A lone arginine stands out among the histidines and acidic residues of this site on 6-carboxy-5,6,7,8-tetrahydropterin synthase, the target of an 83-residue minibinder. All structures and outcomes here are computed predictions, untested by experiment.

Target sequence: MKIGTFFGFEAAHVLPHHPGKCSRLHGHSYRLEIVVEGPLQHAGPAAGMVMDFGDLKAVVRRTVIDVLDHSDLNAAIPNPTAEEIAAWIWGHLERELPMLHRVVLWETATAYAAIER

Starting binder: RIITFEDLEGLDADEILDLLNDNEKNVSLSREDIDRLMEKLIDAFENRVMDRGDVAVAIVLLRKIGSDFESDEEKDAFFDRYR

Folding the sequences together gives this model.
């Protein structure tokens, strides 16, 4: 069974090897989609759930959103393309979420990078 | 030369961002100056002159420029008011 949630955050970055406007500090409104996959729980307060949505959201907020939101992405990621940012997010989340199945990062309303198991 | 609040005061939001982006290391602003600039930039955002990404750039640049803070925690609390 798969469950998912999404987040928005704003961040600034420079693509040091790209010509034009991307070589100056600029910002995006990112959309982050997170999917976990696992069996339904059969007992306790999370019975009938893969995991509590509140717990999923809390892990993603403290691990990713609180770190990246309103930040200079180049401080953590030397060449922060959508693909490299998605890879950074995957690497940090999989340590906290063994059931992590998919990360989708929208850099704009129409363009995304994704990592899936 | 060092750019101060007086050099920025008469500029529009886009001109302020461009000047800060191009001159980061040659700008000197007090906390009060940063508050005044942020209020102007938020007003520009509310009037649809700037987007949320532009506000994030402004916060990143002004954090780099701001030196009148006793700790990283104080700087974080100061800028959290504008997020």
């Amino acid at each position: 069974m798969k469950i998912g949630t999404f987040f928005g955050f704003e961040a600034a970055h420079v693509l040091p090897h790209h010509p034009g406007k991307c070589s100056r500090l600029h910002g995006h409104s990112y959309r982050l989609e997170i999917v976990v996959e696992g069996p339904l729980q059969h007992a306790g307060p999370a019975a009938g759930m893969v995991m509590d949505f509140g717990d999923l959201k809390a892990v993603v907020r403290r691990t990713v959103i609180d770190v990246l939101d309103h930040s200079d992405l180049n401080a953590a990621i030397p060449n922060p393309t959508a693909e490299e940012i998605a890879a950074w997010i995957w690497g940090h989340l999989e340590r906290e979420l063994p059931m992590l199945h998919r990360v989708v990062l929208w850099e704009t309303a129409t363009a995304y990078a994704a990592i899936e198991r | 030369r060092i750019i101060t609040f007086e050099d920025l005061e008469g500029l529009d939001a886009d001109e302020i961002l461009d000047l800060l982006n191009d001159n980061e290391k040659n700008v000197s602003l007090s906390r009060e100056d940063i508050d005044r600039l942020m209020e102007k930039l938020i007003d520009a955002f509310e009037n649809r002159v700037m987007d949320r990404g532009d506000v994030a750039v402004a916060i990143v640049l002004l954090r780099k420029i701001g030196s009148d803070f006793e700790s990283d925690e104080e700087k974080d609390a100061f800028f959290d008011r504008y997020r």

At the start, binder helix 2 meets target Arg24 and Leu25, helix 4 supplies most other contacts, and the terminal Arg83 reaches target Asp69 and His70. Each candidate makes replacements in the current lead, the best binder so far.

## Candidate 1: R52I

Let's talk about R52I. Binder Arg52, in helix 4, lies against target Glu10 and forms a salt bridge with it. The replacement is predicted to hurt binding badly, and no reliable pose emerges. Isoleucine probably lacks the reach and charge that suit a glutamate partner.

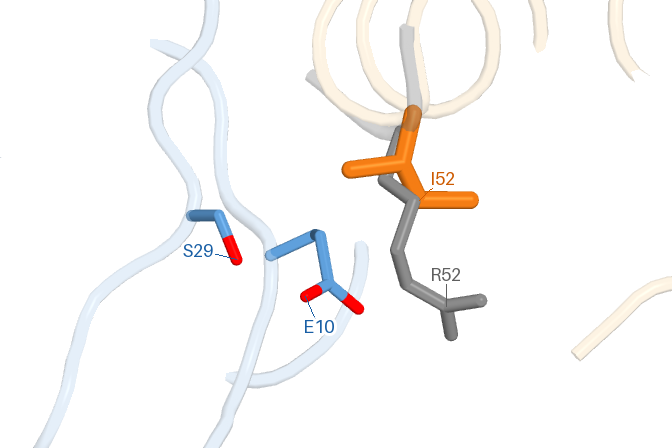
R52I beside target Glu10 and Ser29, with the old side chain gray, the new one orange and target residues blue. Each close-up shows one of several predicted models, with close polar atoms joined by dashes; a bond that most other predictions lack is treated as absent in the text.

## Candidate 2: A56K+L61V+K64I

In binder helix 4, Ala56 touches target Glu10 and Ala11, Leu61 touches target Leu25, and Lys64 pairs with target Asp72. Here is the call for A56K+L61V+K64I: predicted binding is sharply down. The binder cannot be placed with confidence. Crowding, a shortened hydrophobic side chain and a lost charge pair are all possible causes.

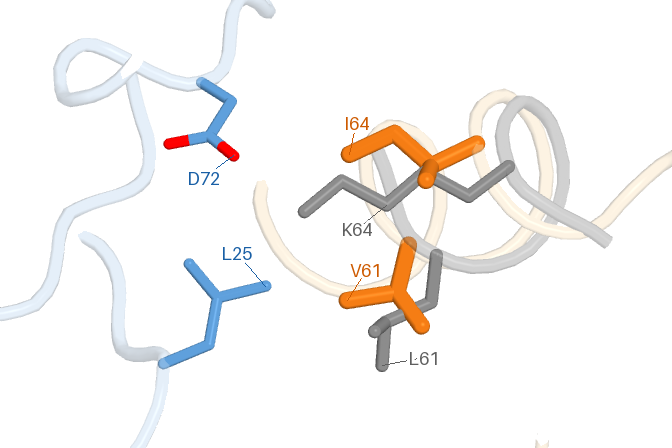
K64I and L61V, overlaid on the earlier pose, near target Leu25 and Asp72.

## Candidate 3: I59V+V60A+R83D

Binder Ile59 rests on target His70, and its helix neighbor Val60 on target Ala12, Ser71 and Asp72. Binder Arg83 touches His70 too, and holds target Asp69 through a salt bridge and a backbone hydrogen bond. Should I59V+V60A+R83D be made, recognition is expected to deteriorate greatly. The pose is uncertain. Trimmed packing or an acid facing Asp69 could be responsible.

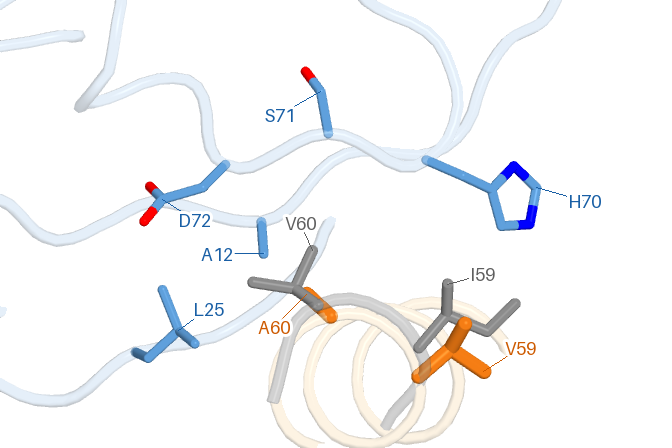
V60A and I59V, overlaid on the earlier pose, near target Ala12, His70, Ser71 and Asp72.

## Candidate 4: V60Q

Here only binder Val60 changes, where it meets target Ala12, Ser71 and Asp72. Once V60Q is in the sequence, modelled affinity is far lower, with no dependable pose. Glutamine is longer and more polar than valine, and may fit this spot poorly.

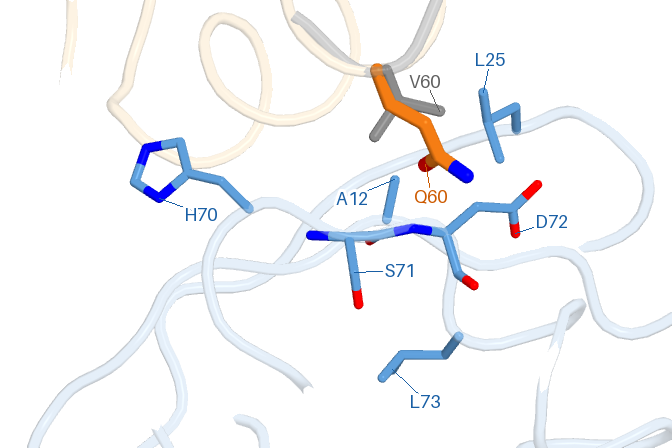
V60Q, overlaid on the earlier pose, near target Ala12, Ser71 and Asp72.

## Candidate 5: G53A

Binder Gly53, in helix 4, only grazes target Glu10, Gly27, His28 and Ser29. The G53A mutant is predicted to bind more avidly than the current lead, and takes its place.

Ala53 settles against target Gly27 and His28. Binder Asn21 gains contact with target Arg24, and binder Ala56 takes over from Ile59 against target His70. The added methyl probably fills space beside the target's glycine, and alanine also favors a helix.

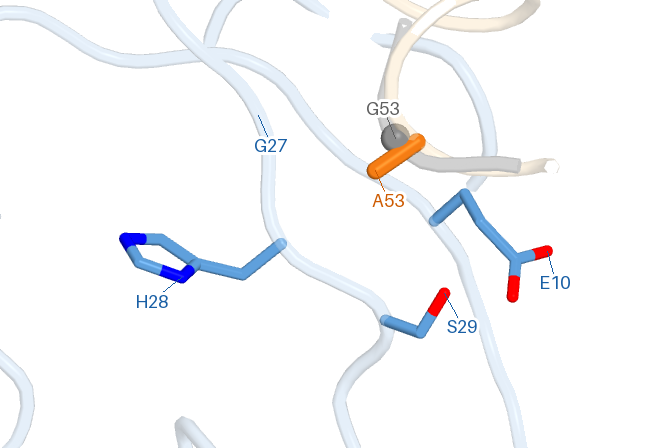
G53A with target Glu10, Gly27, His28 and Ser29.

## Candidate 6: D18Q+A53G+V57I

Binder Asp18, in helix 2, now just brushes target Arg24. In helix 4, Ala53 meets target Gly27 and His28, and Val57 meets target His26. D18Q+A53G+V57I in the binder is expected to lower affinity severely. No convincing complex appears. Giving up the useful methyl may contribute, but the effects cannot be separated.

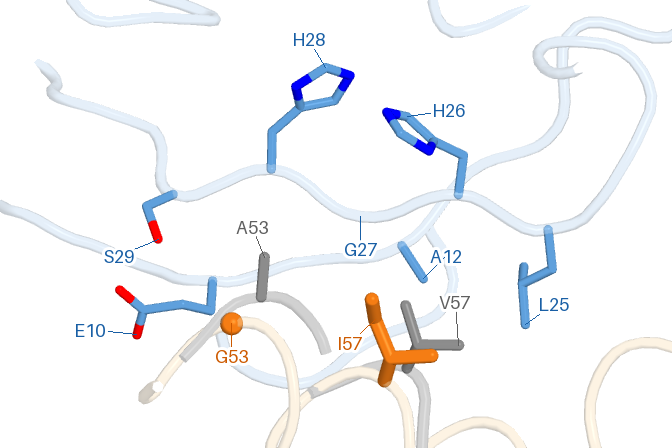
V57I and A53G with target Leu25, His26, Gly27 and His28.

## Candidate 7: D18Y+A53N+R83H

Let's talk about D18Y+A53N+R83H. It alters the binder's faint contact with target Arg24, its methyl against target Gly27 and His28, and its terminal hold on target Asp69 and His70. Predicted binding suffers heavily, and the placement is unreliable. Asparagine may be too large at position 53, though either other replacement could matter.

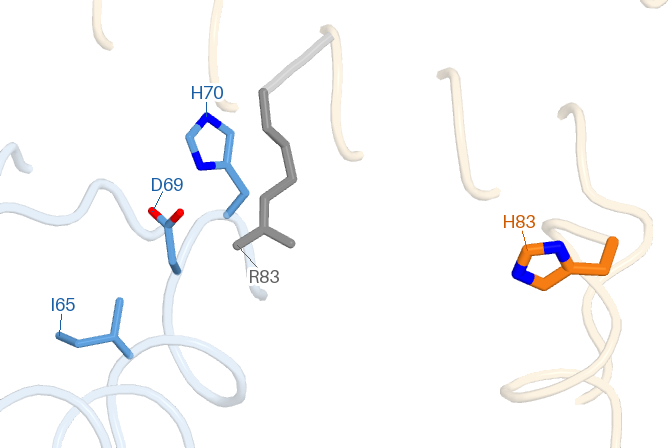
R83H, overlaid on the earlier pose, near target Ile65, Asp69 and His70.

## Candidate 8: V57N

Binder Val57 leans on target His26. Here is the call for V57N: computed binding is far down, without a trustworthy pose. Asparagine is close to valine in size, so the likelier problem is a polar amide where nonpolar packing is preferred.

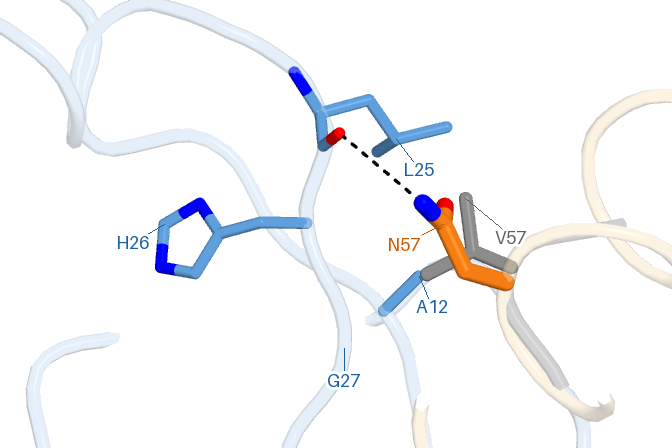
V57N with target Ala12, Leu25, His26 and Gly27.

## Candidate 9: A53L

Binder Ala53 fits against target Gly27 and His28. Should A53L be made, recognition is predicted to deteriorate markedly.

Leucine keeps both contacts and adds target Glu10, while binder Val60 picks up target His70. However, binder Val57 loses target His26, and binder Arg83 loses His70. The larger side chain probably disturbs how the helix seats, so extra contact at one position can cost contact elsewhere.

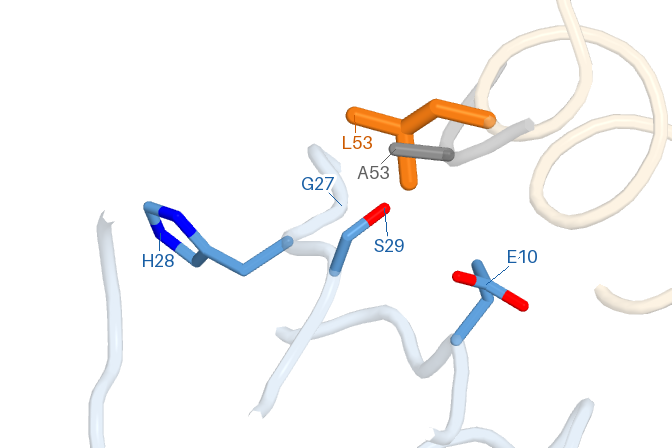
A53L with target Glu10, Gly27, His28 and Ser29.

## Candidate 10: V60M

Binder Val60 still sits among target Ala12, Ser71 and Asp72. With V60M in the sequence, expected affinity is much lower, and the pose is unresolved. Since nonpolar methionine fails as glutamine does, length or shape seems a better explanation than polarity alone.

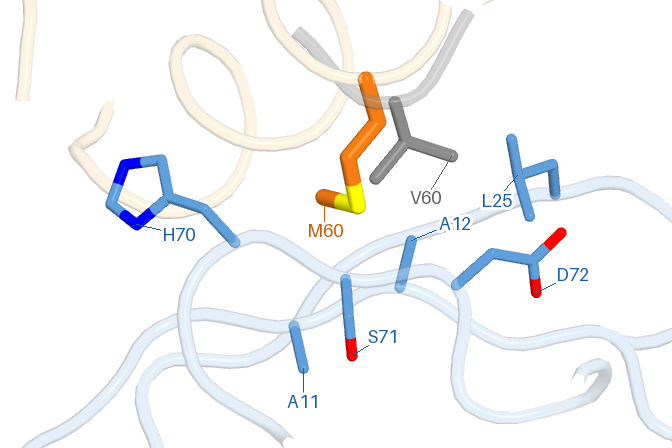
V60M with target Ala12, Ser71 and Asp72.

## Candidate 11: A56K

Binder Ala56 touches target Glu10 and His70. The A56K mutant is predicted to bind far less avidly than the current lead, and has no reliable placement. Although a nearby glutamate could attract lysine, there is probably too little room for it.

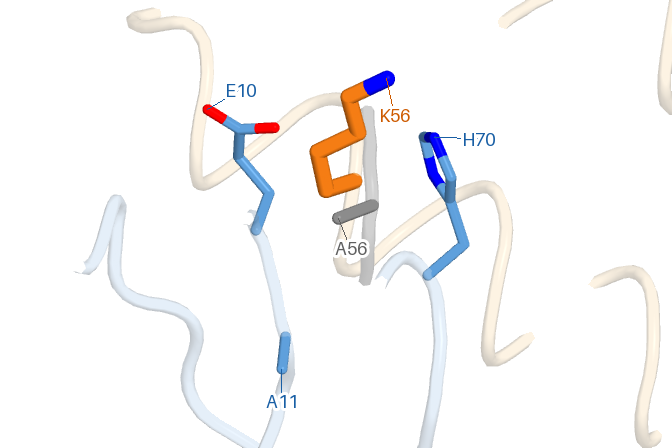
A56K with target Glu10, Ala11 and His70.

## Candidate 12: D51R

Binder Asp51, in the loop before helix 4, makes no lasting target contact. D51R in the binder is expected to raise affinity, and joins G53A in the current lead.

Arg51 forms a hydrogen bond to the backbone of target Gly27. Arginine's length and hydrogen bond donors likely allow a contact that aspartate cannot make.

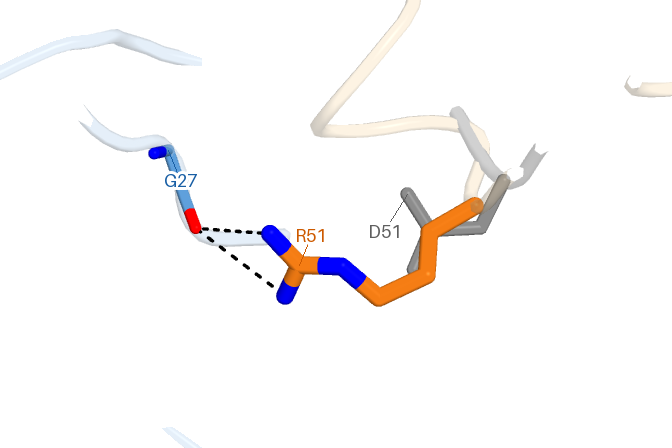
D51R with target Gly27.

## Candidate 13: A53G+V57L+F79L

Let's talk about A53G+V57L+F79L. Binder Ala53 contacts target Gly27 and His28, binder Val57 now contacts target Leu25 and His26, and Phe79 in binder helix 5 has no steady target partner. The combination greatly hurts predicted binding.

Gly53 hardly reaches the target, Leu57 keeps valine's partners, and Leu79 gains none. Binder Arg51 loses its hydrogen bond, and binder Lys64 its packing on target Asp72. New hydrogen bonds, linking binder Asp18 to target Arg24 and binder Arg63 to target His70, do not compensate. The missing methyl is a plausible cause, but is not isolated here.

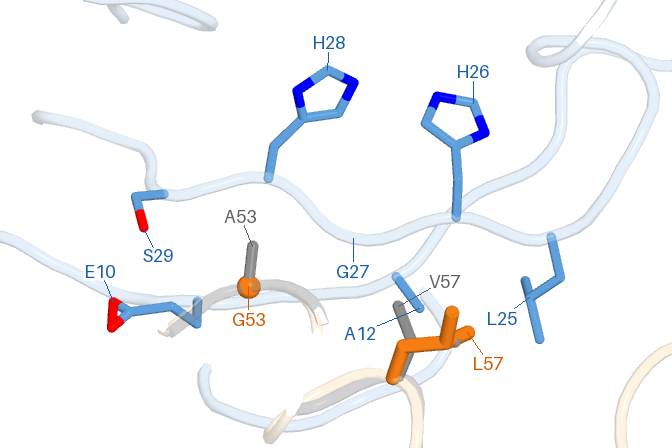
V57L and A53G with target Leu25, His26, Gly27 and His28.

## Candidate 14: V57L

Binder Val57, against target Leu25 and His26, now changes alone. The call for V57L is that predicted binding is about flat, so the current lead stays. Leucine keeps the same partners, suggesting room for a slightly larger hydrophobic side chain.

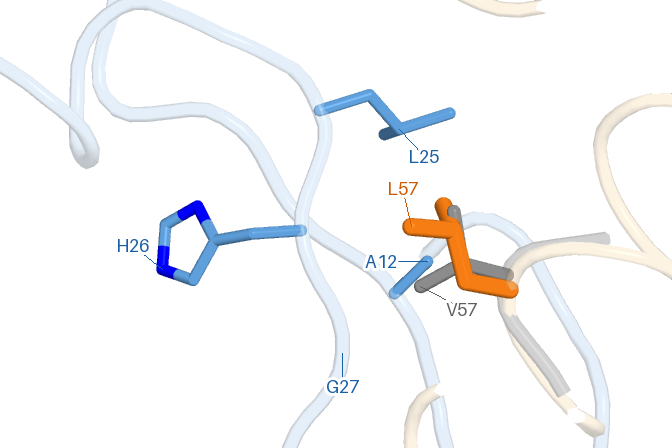
V57L with target Ala12, Leu25, His26 and Gly27.

## Candidate 15: D22E

Binder Asp22, in helix 2, forms a salt bridge with target Arg24. Should D22E be made, modelled recognition continues essentially unaltered, and the replacement is not kept. Glutamate retains the bridge and adds packing against Arg24, so charge seems to matter more than length.

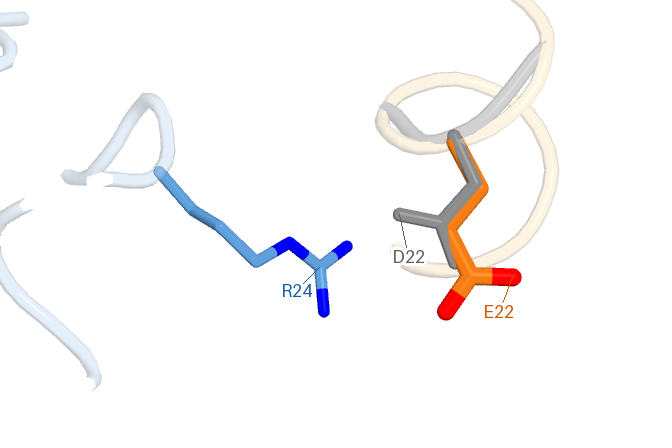
D22E with target Arg24.

## Candidate 16: E9S+V57L+R83K

Glu9, in binder helix 1, has no steady target contact. Binder Val57 meets target Leu25 and His26, while binder Arg83 bonds to target Asp69 and touches target His70. Once E9S+V57L+R83K is in the sequence, predicted affinity is higher, and this becomes the current lead.

Ser9 gains no partner, and Leu57 keeps those of valine. Lys83 retains target His70 but loses the bonds to Asp69, while binder Ile59 regains His70. These contacts do not clearly explain the gain, and no single replacement can be credited.

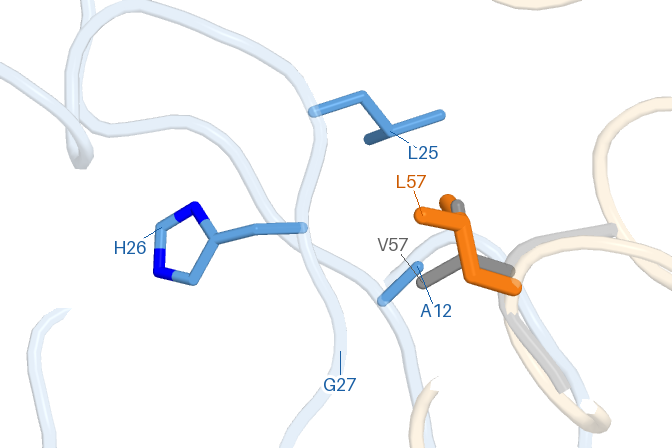
V57L with target Ala12, Leu25, His26 and Gly27.

## What the target wants

The best design overall carries E9S+D51R+G53A+V57L+R83K. It is predicted to bind far better than the start, with a confidently modelled interface.

Final binder: RIITFEDLSGLDADEILDLLNDNEKNVSLSREDIDRLMEKLIDAFENRVMRRADVALAIVLLRKIGSDFESDEEKDAFFDRYK

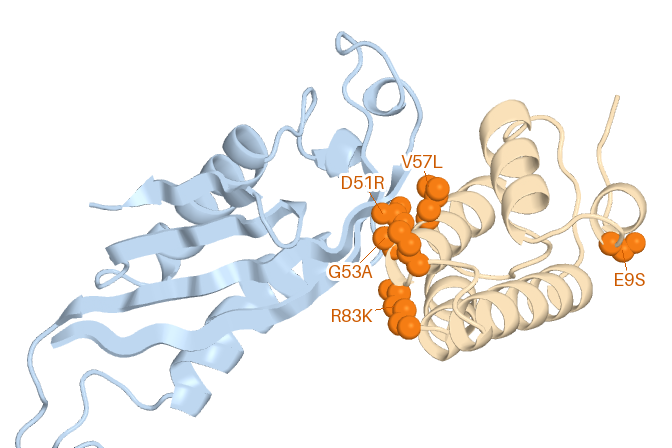
The final complex, with the target pale blue, the binder pale orange and side chains that differ from the start as orange spheres.

The predictions favor a closely fitted binder helix 4. It does best with alanine at 53 against target Gly27 and His28, alanine at 56 against target Glu10 and His70, and compact valine at 60 against target Ala12, Ser71 and Asp72. Valine or leucine at 57 suits target Leu25 and His26, with binder Ile59 and Leu61 extending the packing.

Around this core, they favor arginine at 51 for the target's Gly27 backbone and at 52 beside target Glu10, although the latter ends as a packing contact without its salt bridge. The best design also keeps acids at 18 and 22 facing target Arg24, and lysine at 64 facing target Asp72. Of these, only 22 is varied alone, and either acid serves. The terminal salt bridge to target Asp69 appears dispensable.

The predictions disfavor isoleucine at binder position 52, glycine or bulky leucine at 53, lysine at 56, polar asparagine at 57, and long side chains at 60.